Antibody Variants Against an Acyl Carrier Protein

Target, an acyl carrier protein from Rhodospirillaceae: MSDVESKIYDIIVEKTNIDRAKLTREASLSELEISSLDFVEIVFAVEEEFDIEVPYNANTQDQDFKALGDIVGAVEKLVEERG

Starting antibody Fv: VH: EVQLVESGGGLVQPGGSLRLSCAASGFTFSKADMNWVRQAPGKGLEWVGEILIKRKKYTTHYAESVKGRFTISRDDSKNSLYLQMNSLKTEDTAVYYCARNLFRLYSGQKDVLKTNPWGQGTTVTVSS VL: DIVMTQTPLSLSVTPGQPASISCKSSQSIERYIGIIFLNWVLQKPGQSPQRLIYEASKRASGVPDRFSGSGSGTDFTLKISRVEAEDVGVYYCMQTLYWPTFGQGTKLEIK

Co-folded model of the target and the binder:
Amino acid sequence: MSDVESKIYDIIVEKTNIDRAKLTREASLSELEISSLDFVEIVFAVEEEFDIEVPYNANTQDQDFKALGDIVGAVEKLVEERG
Amino acid sequence: EVQLVESGGGLVQPGGSLRLSCAASGFTFSKADMNWVRQAPGKGLEWVGEILIKRKKYTTHYAESVKGRFTISRDDSKNSLYLQMNSLKTEDTAVYYCARNLFRLYSGQKDVLKTNPWGQGTTVTVSS
Amino acid sequence: DIVMTQTPLSLSVTPGQPASISCKSSQSIERYIGIIFLNWVLQKPGQSPQRLIYEASKRASGVPDRFSGSGSGTDFTLKISRVEAEDVGVYYCMQTLYWPTFGQGTKLEIK
């Protein structure tokens, strides 16, 4: 498990009641039942943790996330680009 | 209570300039991306542009109709948003509203989507 | 730009009767965990716009429960179960997934 992946899961556990054992790259975002308010708080916390800018609308990056690995991969890419 | 109060509107000739201000209160201004939206007389609403927060480098984006003529800026120490309008055209005649966090993906404040994001409006008339 | 199309553009309703407004987007405005970037905005005569509904179906603070929103994909509906005199004005749908765009507006009048 990458350091980025582990930190993202820590943030998700902190912001939600989701069991950490359910957090894998293959986990479906819809099945995790993350509320829209919690999702926004997770994104904000990820931006602060990694000092990155996650796209805030589809004009700047039109990406749809279906599994947790999609988020992890997007963050890993942004961190690499800043690095 | 959230308040956004625009000022600086008035009558100006084509080719002229105006600077609008928006005074914010009742929320943490420095954590909110800000927008300008306008409404021409008898017409619908049109997004003008945005300015992001400091952490996002105060990045700005503009509607094509105003790009190159309008400049959005902010002063977080004064809780103020600005719109500098240059090379004004008659089609820029409108009521101008400032608006908080129109986009869903950002929230430094949990209830931003539940609250009214719109200011009170200031009227700009561009006429010979 | 994403085109938002409202129907009808004008609506005349007897007080106490229901009203329904349709909004269609030119493409899906649903992303991420199923978030729908559709808002309904009311502009009462002589006033600034005010948010009624966000995420297609969630009422903003202070909005009466006679207002309800529904829809998914590209098709959305605002319903008013019992129209009151204070509901007169122009209703706009707005998407915020892309650079914000608005429907043409639906003018609601009491007859």

The site combines a largely hydrophobic helix, bearing target S36, F39 and F44, with a long loop that includes target E53 through F65. Numbering is sequential along each chain. All structures and outcomes here are computed predictions, untested by experiment.

Round 1. How does heavy-chain E50Y / light-chain I33V, in CDR-H2 and CDR-L1, compare with the start? Prediction: It is expected to be a weaker binder. Heavy-chain E50 has no consistent partner, whereas light-chain I33 rests against target L29, I34 and F39. Valine may be too short for that patch, but the variant cannot be placed reliably, leaving the cause open.

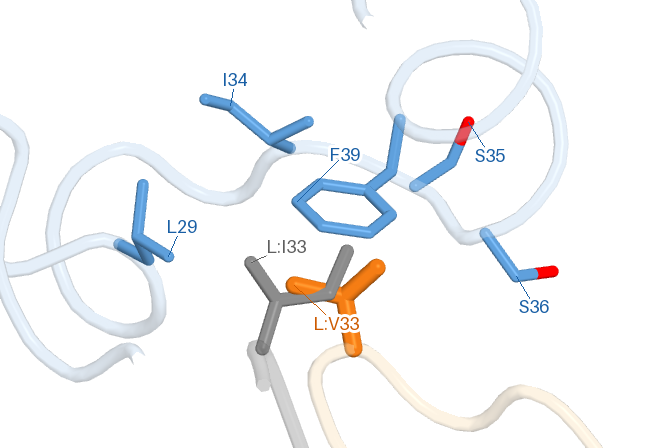
Light-chain I33V, old side chain gray and new orange, with target L29, I34 and F39 in blue. The close-ups each come from a single predicted structure, whose polar contacts are dashed; the text follows the consensus of the predictions, so the two can differ.

Round 2. What does heavy-chain K56R do in CDR-H2? Prediction: The replacement is predicted to boost binding and is kept. Lysine lies against target E53, while arginine only grazes it, so the contacts do not explain the gain.

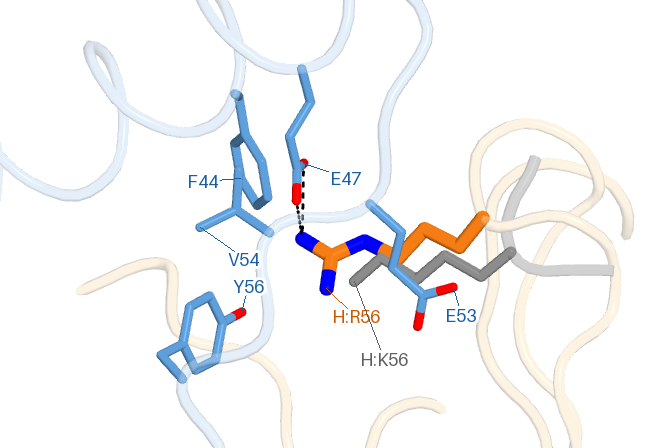
Heavy-chain K56R with target E47, E53 and V54.

Round 3. What follows from heavy-chain D33F/R104G, in CDR-H1 and CDR-H3? Prediction: The modelled interface improves, and both replacements carry forward. Neither old residue holds a steady contact. In a shifted pose, phenylalanine meets target Y56, as do heavy-chain E50 and L52, while glycine brushes target Y56 and N57. Enclosing the tyrosine may help, though neither replacement can be credited alone.

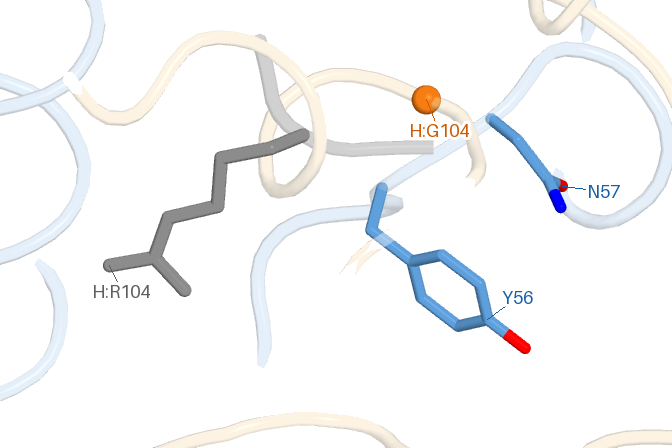
Heavy-chain R104G with target Y56 and N57, the old binder laid onto the new pose.

Round 4. Does light-chain E55D in CDR-L2 matter? Prediction: It is predicted to be deleterious. Both acids hydrogen-bond to target S36, so the contacts offer no clear reason to prefer glutamate.

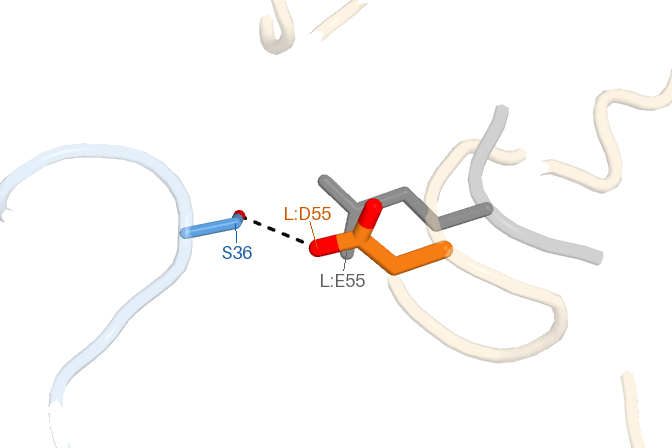
Light-chain E55D with target S36.

Round 5. How does heavy-chain L105Y / light-chain I35Y fare, in CDR-H3 and CDR-L1? Prediction: The modelled interface deteriorates sharply. Heavy-chain L105 touches target F39 and V43 and pairs backbones with target Y56. Tyrosine reaches more residues but loses that hydrogen bond, perhaps because its bulk displaces the loop. Light-chain position 35 stays against target S36.

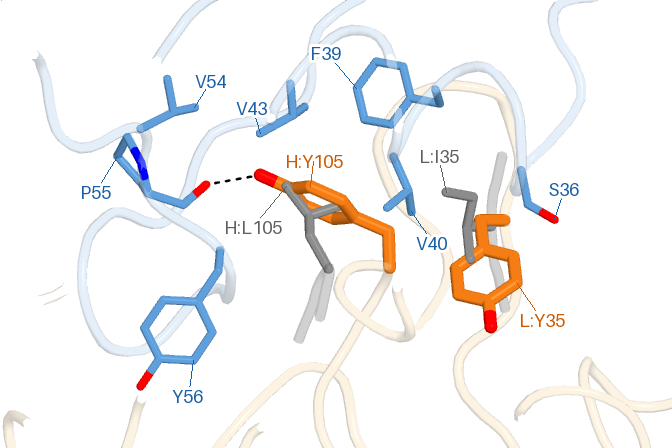
Heavy-chain L105Y / light-chain I35Y with target S36, F39, V43 and Y56.

Round 6. What about heavy-chain G104V / light-chain W99T, in the two CDR3 loops? Prediction: The pair is predicted to diminish binding. Threonine trades tryptophan's packing on target N59 for a hydrogen bond. Valine, like glycine, hardly meets the target, but neighbouring heavy-chain L105 and Y106 lose hydrogen bonds to target Y56 and E47, suggesting a disturbed CDR-H3.

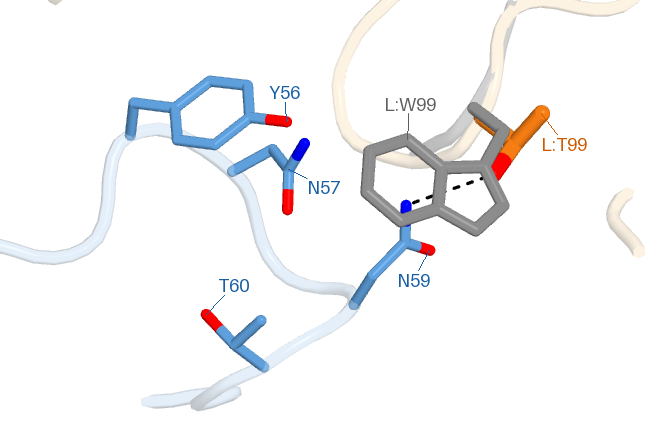
Light-chain W99T with target N57, N59 and T60.

Round 7. What is the effect of light-chain I33W in CDR-L1? Prediction: A weaker binder is expected. Tryptophan retains isoleucine's partners and adds a hydrogen bond to the target I34 backbone. However, heavy-chain L105 loses target V43 and its backbone bond to target Y56, so fitting the large ring may carry a cost elsewhere.

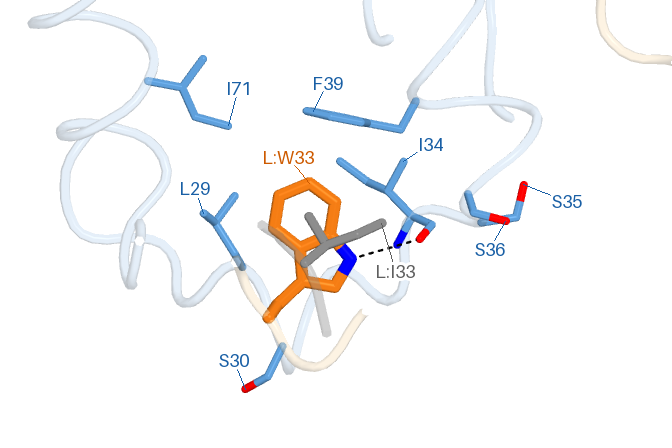
Light-chain I33W with target L29, S30, I34 and F39.

Round 8. How does CDR-H3 respond to heavy-chain F103L/G108L? Prediction: The pair is predicted to be beneficial and joins the best design so far. Heavy-chain L103 keeps phenylalanine's contact with target Y56 but not N57, and heavy-chain L108, like glycine, only skims target L37 and V40. These contacts leave the gain unexplained.

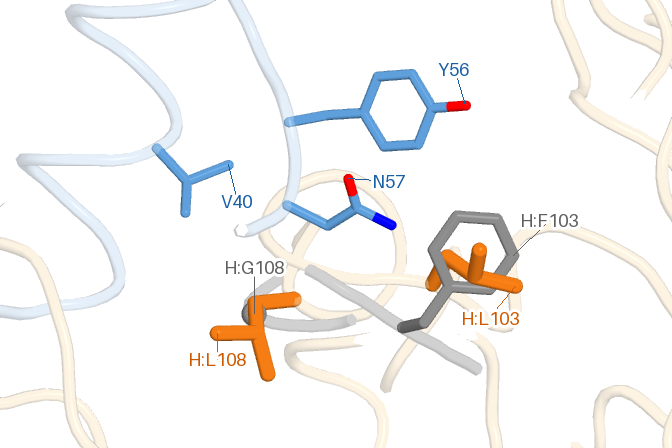
Heavy-chain F103L/G108L with target V40, Y56 and N57.

Round 9. What does light-chain Y98F change in CDR-L3? Prediction: It is predicted to be roughly neutral and is not kept. Either ring lies against target A58 and N59, suggesting that the hydroxyl contributes little.

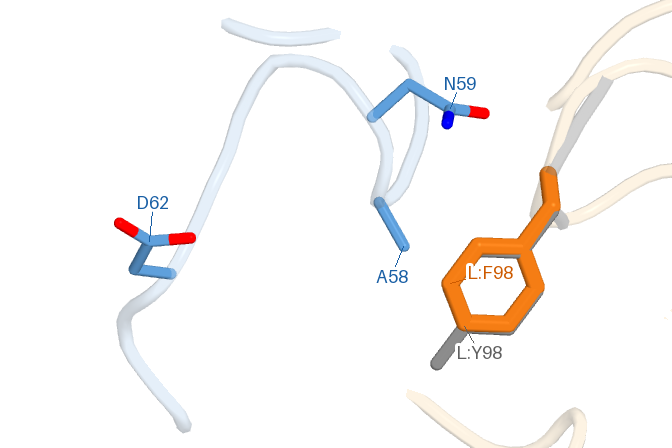
Light-chain Y98F with target A58, N59 and D62.

Round 10. And light-chain L97W/W99Y, in the same loop? Prediction: This is expected to be a much weaker binder. The new tryptophan keeps leucine's contacts with target A58 and also reaches target N57 and Q61, while tyrosine loses the backbone hydrogen bond to target N59. Bonds to the target I52 and N57 backbones also disappear, possibly outweighing the added packing.

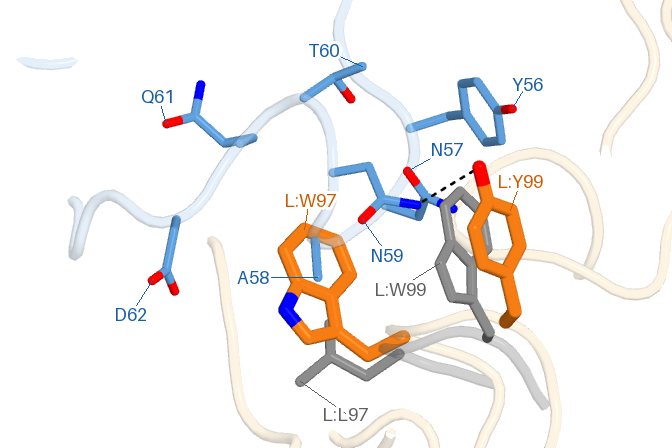
Light-chain L97W/W99Y with target N57, A58, N59 and Q61.

Round 11. What comes of heavy-chain L105I / light-chain I33W? Prediction: Binding is predicted to diminish greatly. Isoleucine preserves the backbone bond to target Y56 but loses leucine's contact with target F39, and tryptophan again bonds to the target I34 backbone. The loss exceeds that in round 7, hinting that leucine's shape matters, although the surrounding design also differs.

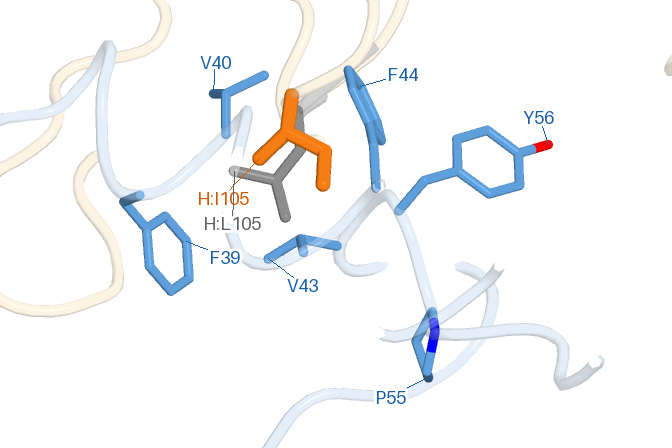
Heavy-chain L105I with target F39, V43 and Y56.

Round 12. How does light-chain I35Y fare alone? Prediction: The modelled interface deteriorates. Isoleucine touches target S36; tyrosine adds target F39 and hydrogen bonds to the target I34 and S35 backbones. Light-chain K58, however, loses its bond to target S36, which may reflect crowding.

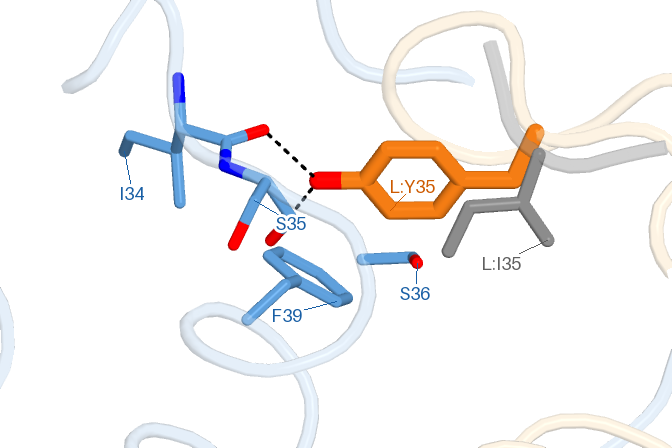
Light-chain I35Y with target I34, S35, S36 and F39.

Round 13. What happens with heavy-chain E50V/R56Y in CDR-H2? Prediction: The pair is predicted to be strongly deleterious. In the best design so far, heavy-chain E50 hydrogen-bonds to target Y56, while heavy-chain R56 forms a salt bridge with target E47 and bonds to the target V54 backbone. The variant's placement is uncertain, but removing these charged partners plausibly explains the loss.

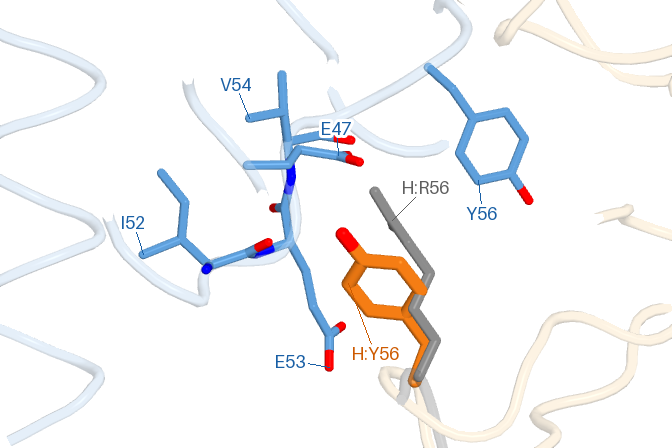
Heavy-chain R56Y with target E47, E53 and V54, the variant laid onto the earlier pose.

Round 14. Does heavy-chain Q109Y in CDR-H3 make a difference? Prediction: The modelled interface is about as good as before, and glutamine stays. Both side chains lean on target F44, where a ring apparently adds little.

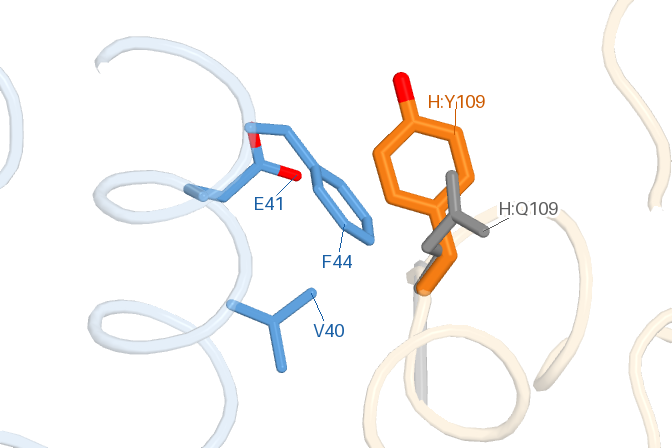
Heavy-chain Q109Y with target V40, E41 and F44.

Round 15. Where does heavy-chain L108A / light-chain L97P lead? Prediction: A far weaker binder is expected. Alanine, like leucine, scarcely reaches target L37 and V40. Proline keeps a backbone bond to target A58 but loses the packing there, and light-chain R31 rearranges its contacts. Proline's rigidity may contribute, though the two effects cannot be separated.

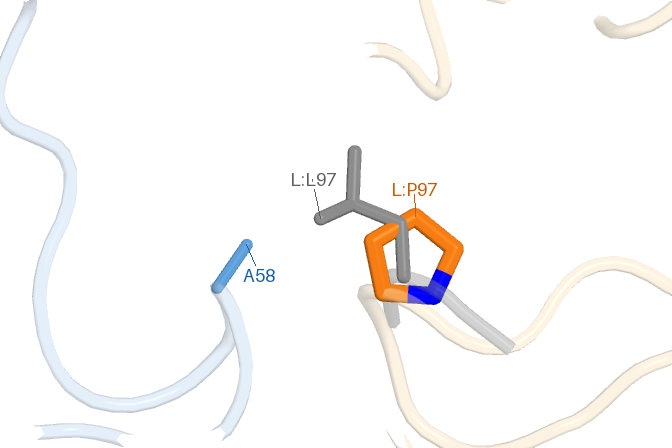
Light-chain L97P with target A58.

Round 16. What results from light-chain Y32N/W99Y, in CDR-L1 and CDR-L3? Prediction: These replacements are predicted to diminish binding. Asparagine retains target F39 and D64 but swaps a bond to the target N57 backbone for one to F65. Tyrosine preserves the target N59 contacts. Heavy-chain R55 loses bonds to the target E47 and I52 backbones, so the cost may be indirect.

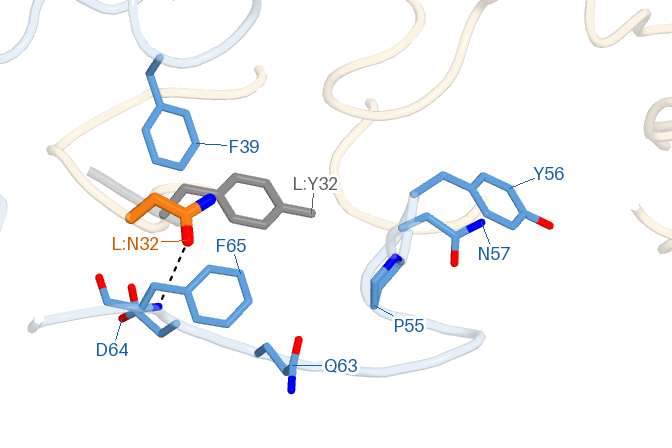
Light-chain Y32N with target F39, N57, D64 and F65.

The best design overall carries heavy-chain D33F/K56R/F103L/R104G/G108L and is expected to be a much stronger binder than the start: VH: EVQLVESGGGLVQPGGSLRLSCAASGFTFSKAFMNWVRQAPGKGLEWVGEILIKRRKYTTHYAESVKGRFTISRDDSKNSLYLQMNSLKTEDTAVYYCARNLLGLYSLQKDVLKTNPWGQGTTVTVSS VL: DIVMTQTPLSLSVTPGQPASISCKSSQSIERYIGIIFLNWVLQKPGQSPQRLIYEASKRASGVPDRFSGSGSGTDFTLKISRVEAEDVGVYYCMQTLYWPTFGQGTKLEIK

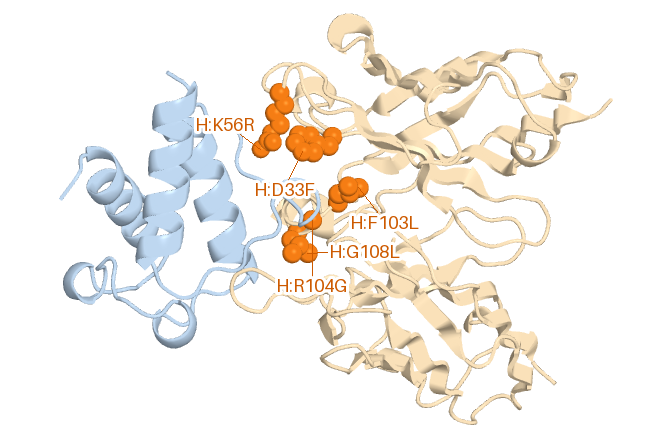
The final complex, target pale blue and binder pale orange, with side chains that differ from the start as orange spheres.

Against this target, the predictions favor surrounding target Y56 with hydrophobic heavy-chain F33, L52 and L103, plus a hydrogen bond from heavy-chain E50. Positive heavy-chain R55 and R56 suit the acidic stretch at target E47, D51 and E53. In CDR-H3, the favored combination has heavy-chain G104 and L108, with L105 against target F39 and V43 and bonded to the target Y56 backbone.

They also favor medium-sized aliphatic side chains at light-chain I33, I35 and L97, aromatic ones at light-chain Y32 and W99, and glutamate at light-chain position 55, though several of these preferences rest on paired replacements. Light-chain position 98 tolerates phenylalanine, and heavy-chain position 109 tolerates tyrosine. The predictions argue against stripping the CDR-H2 charges or putting large rings at light-chain positions 33 and 35, where new local contacts come with lost hydrogen bonds elsewhere.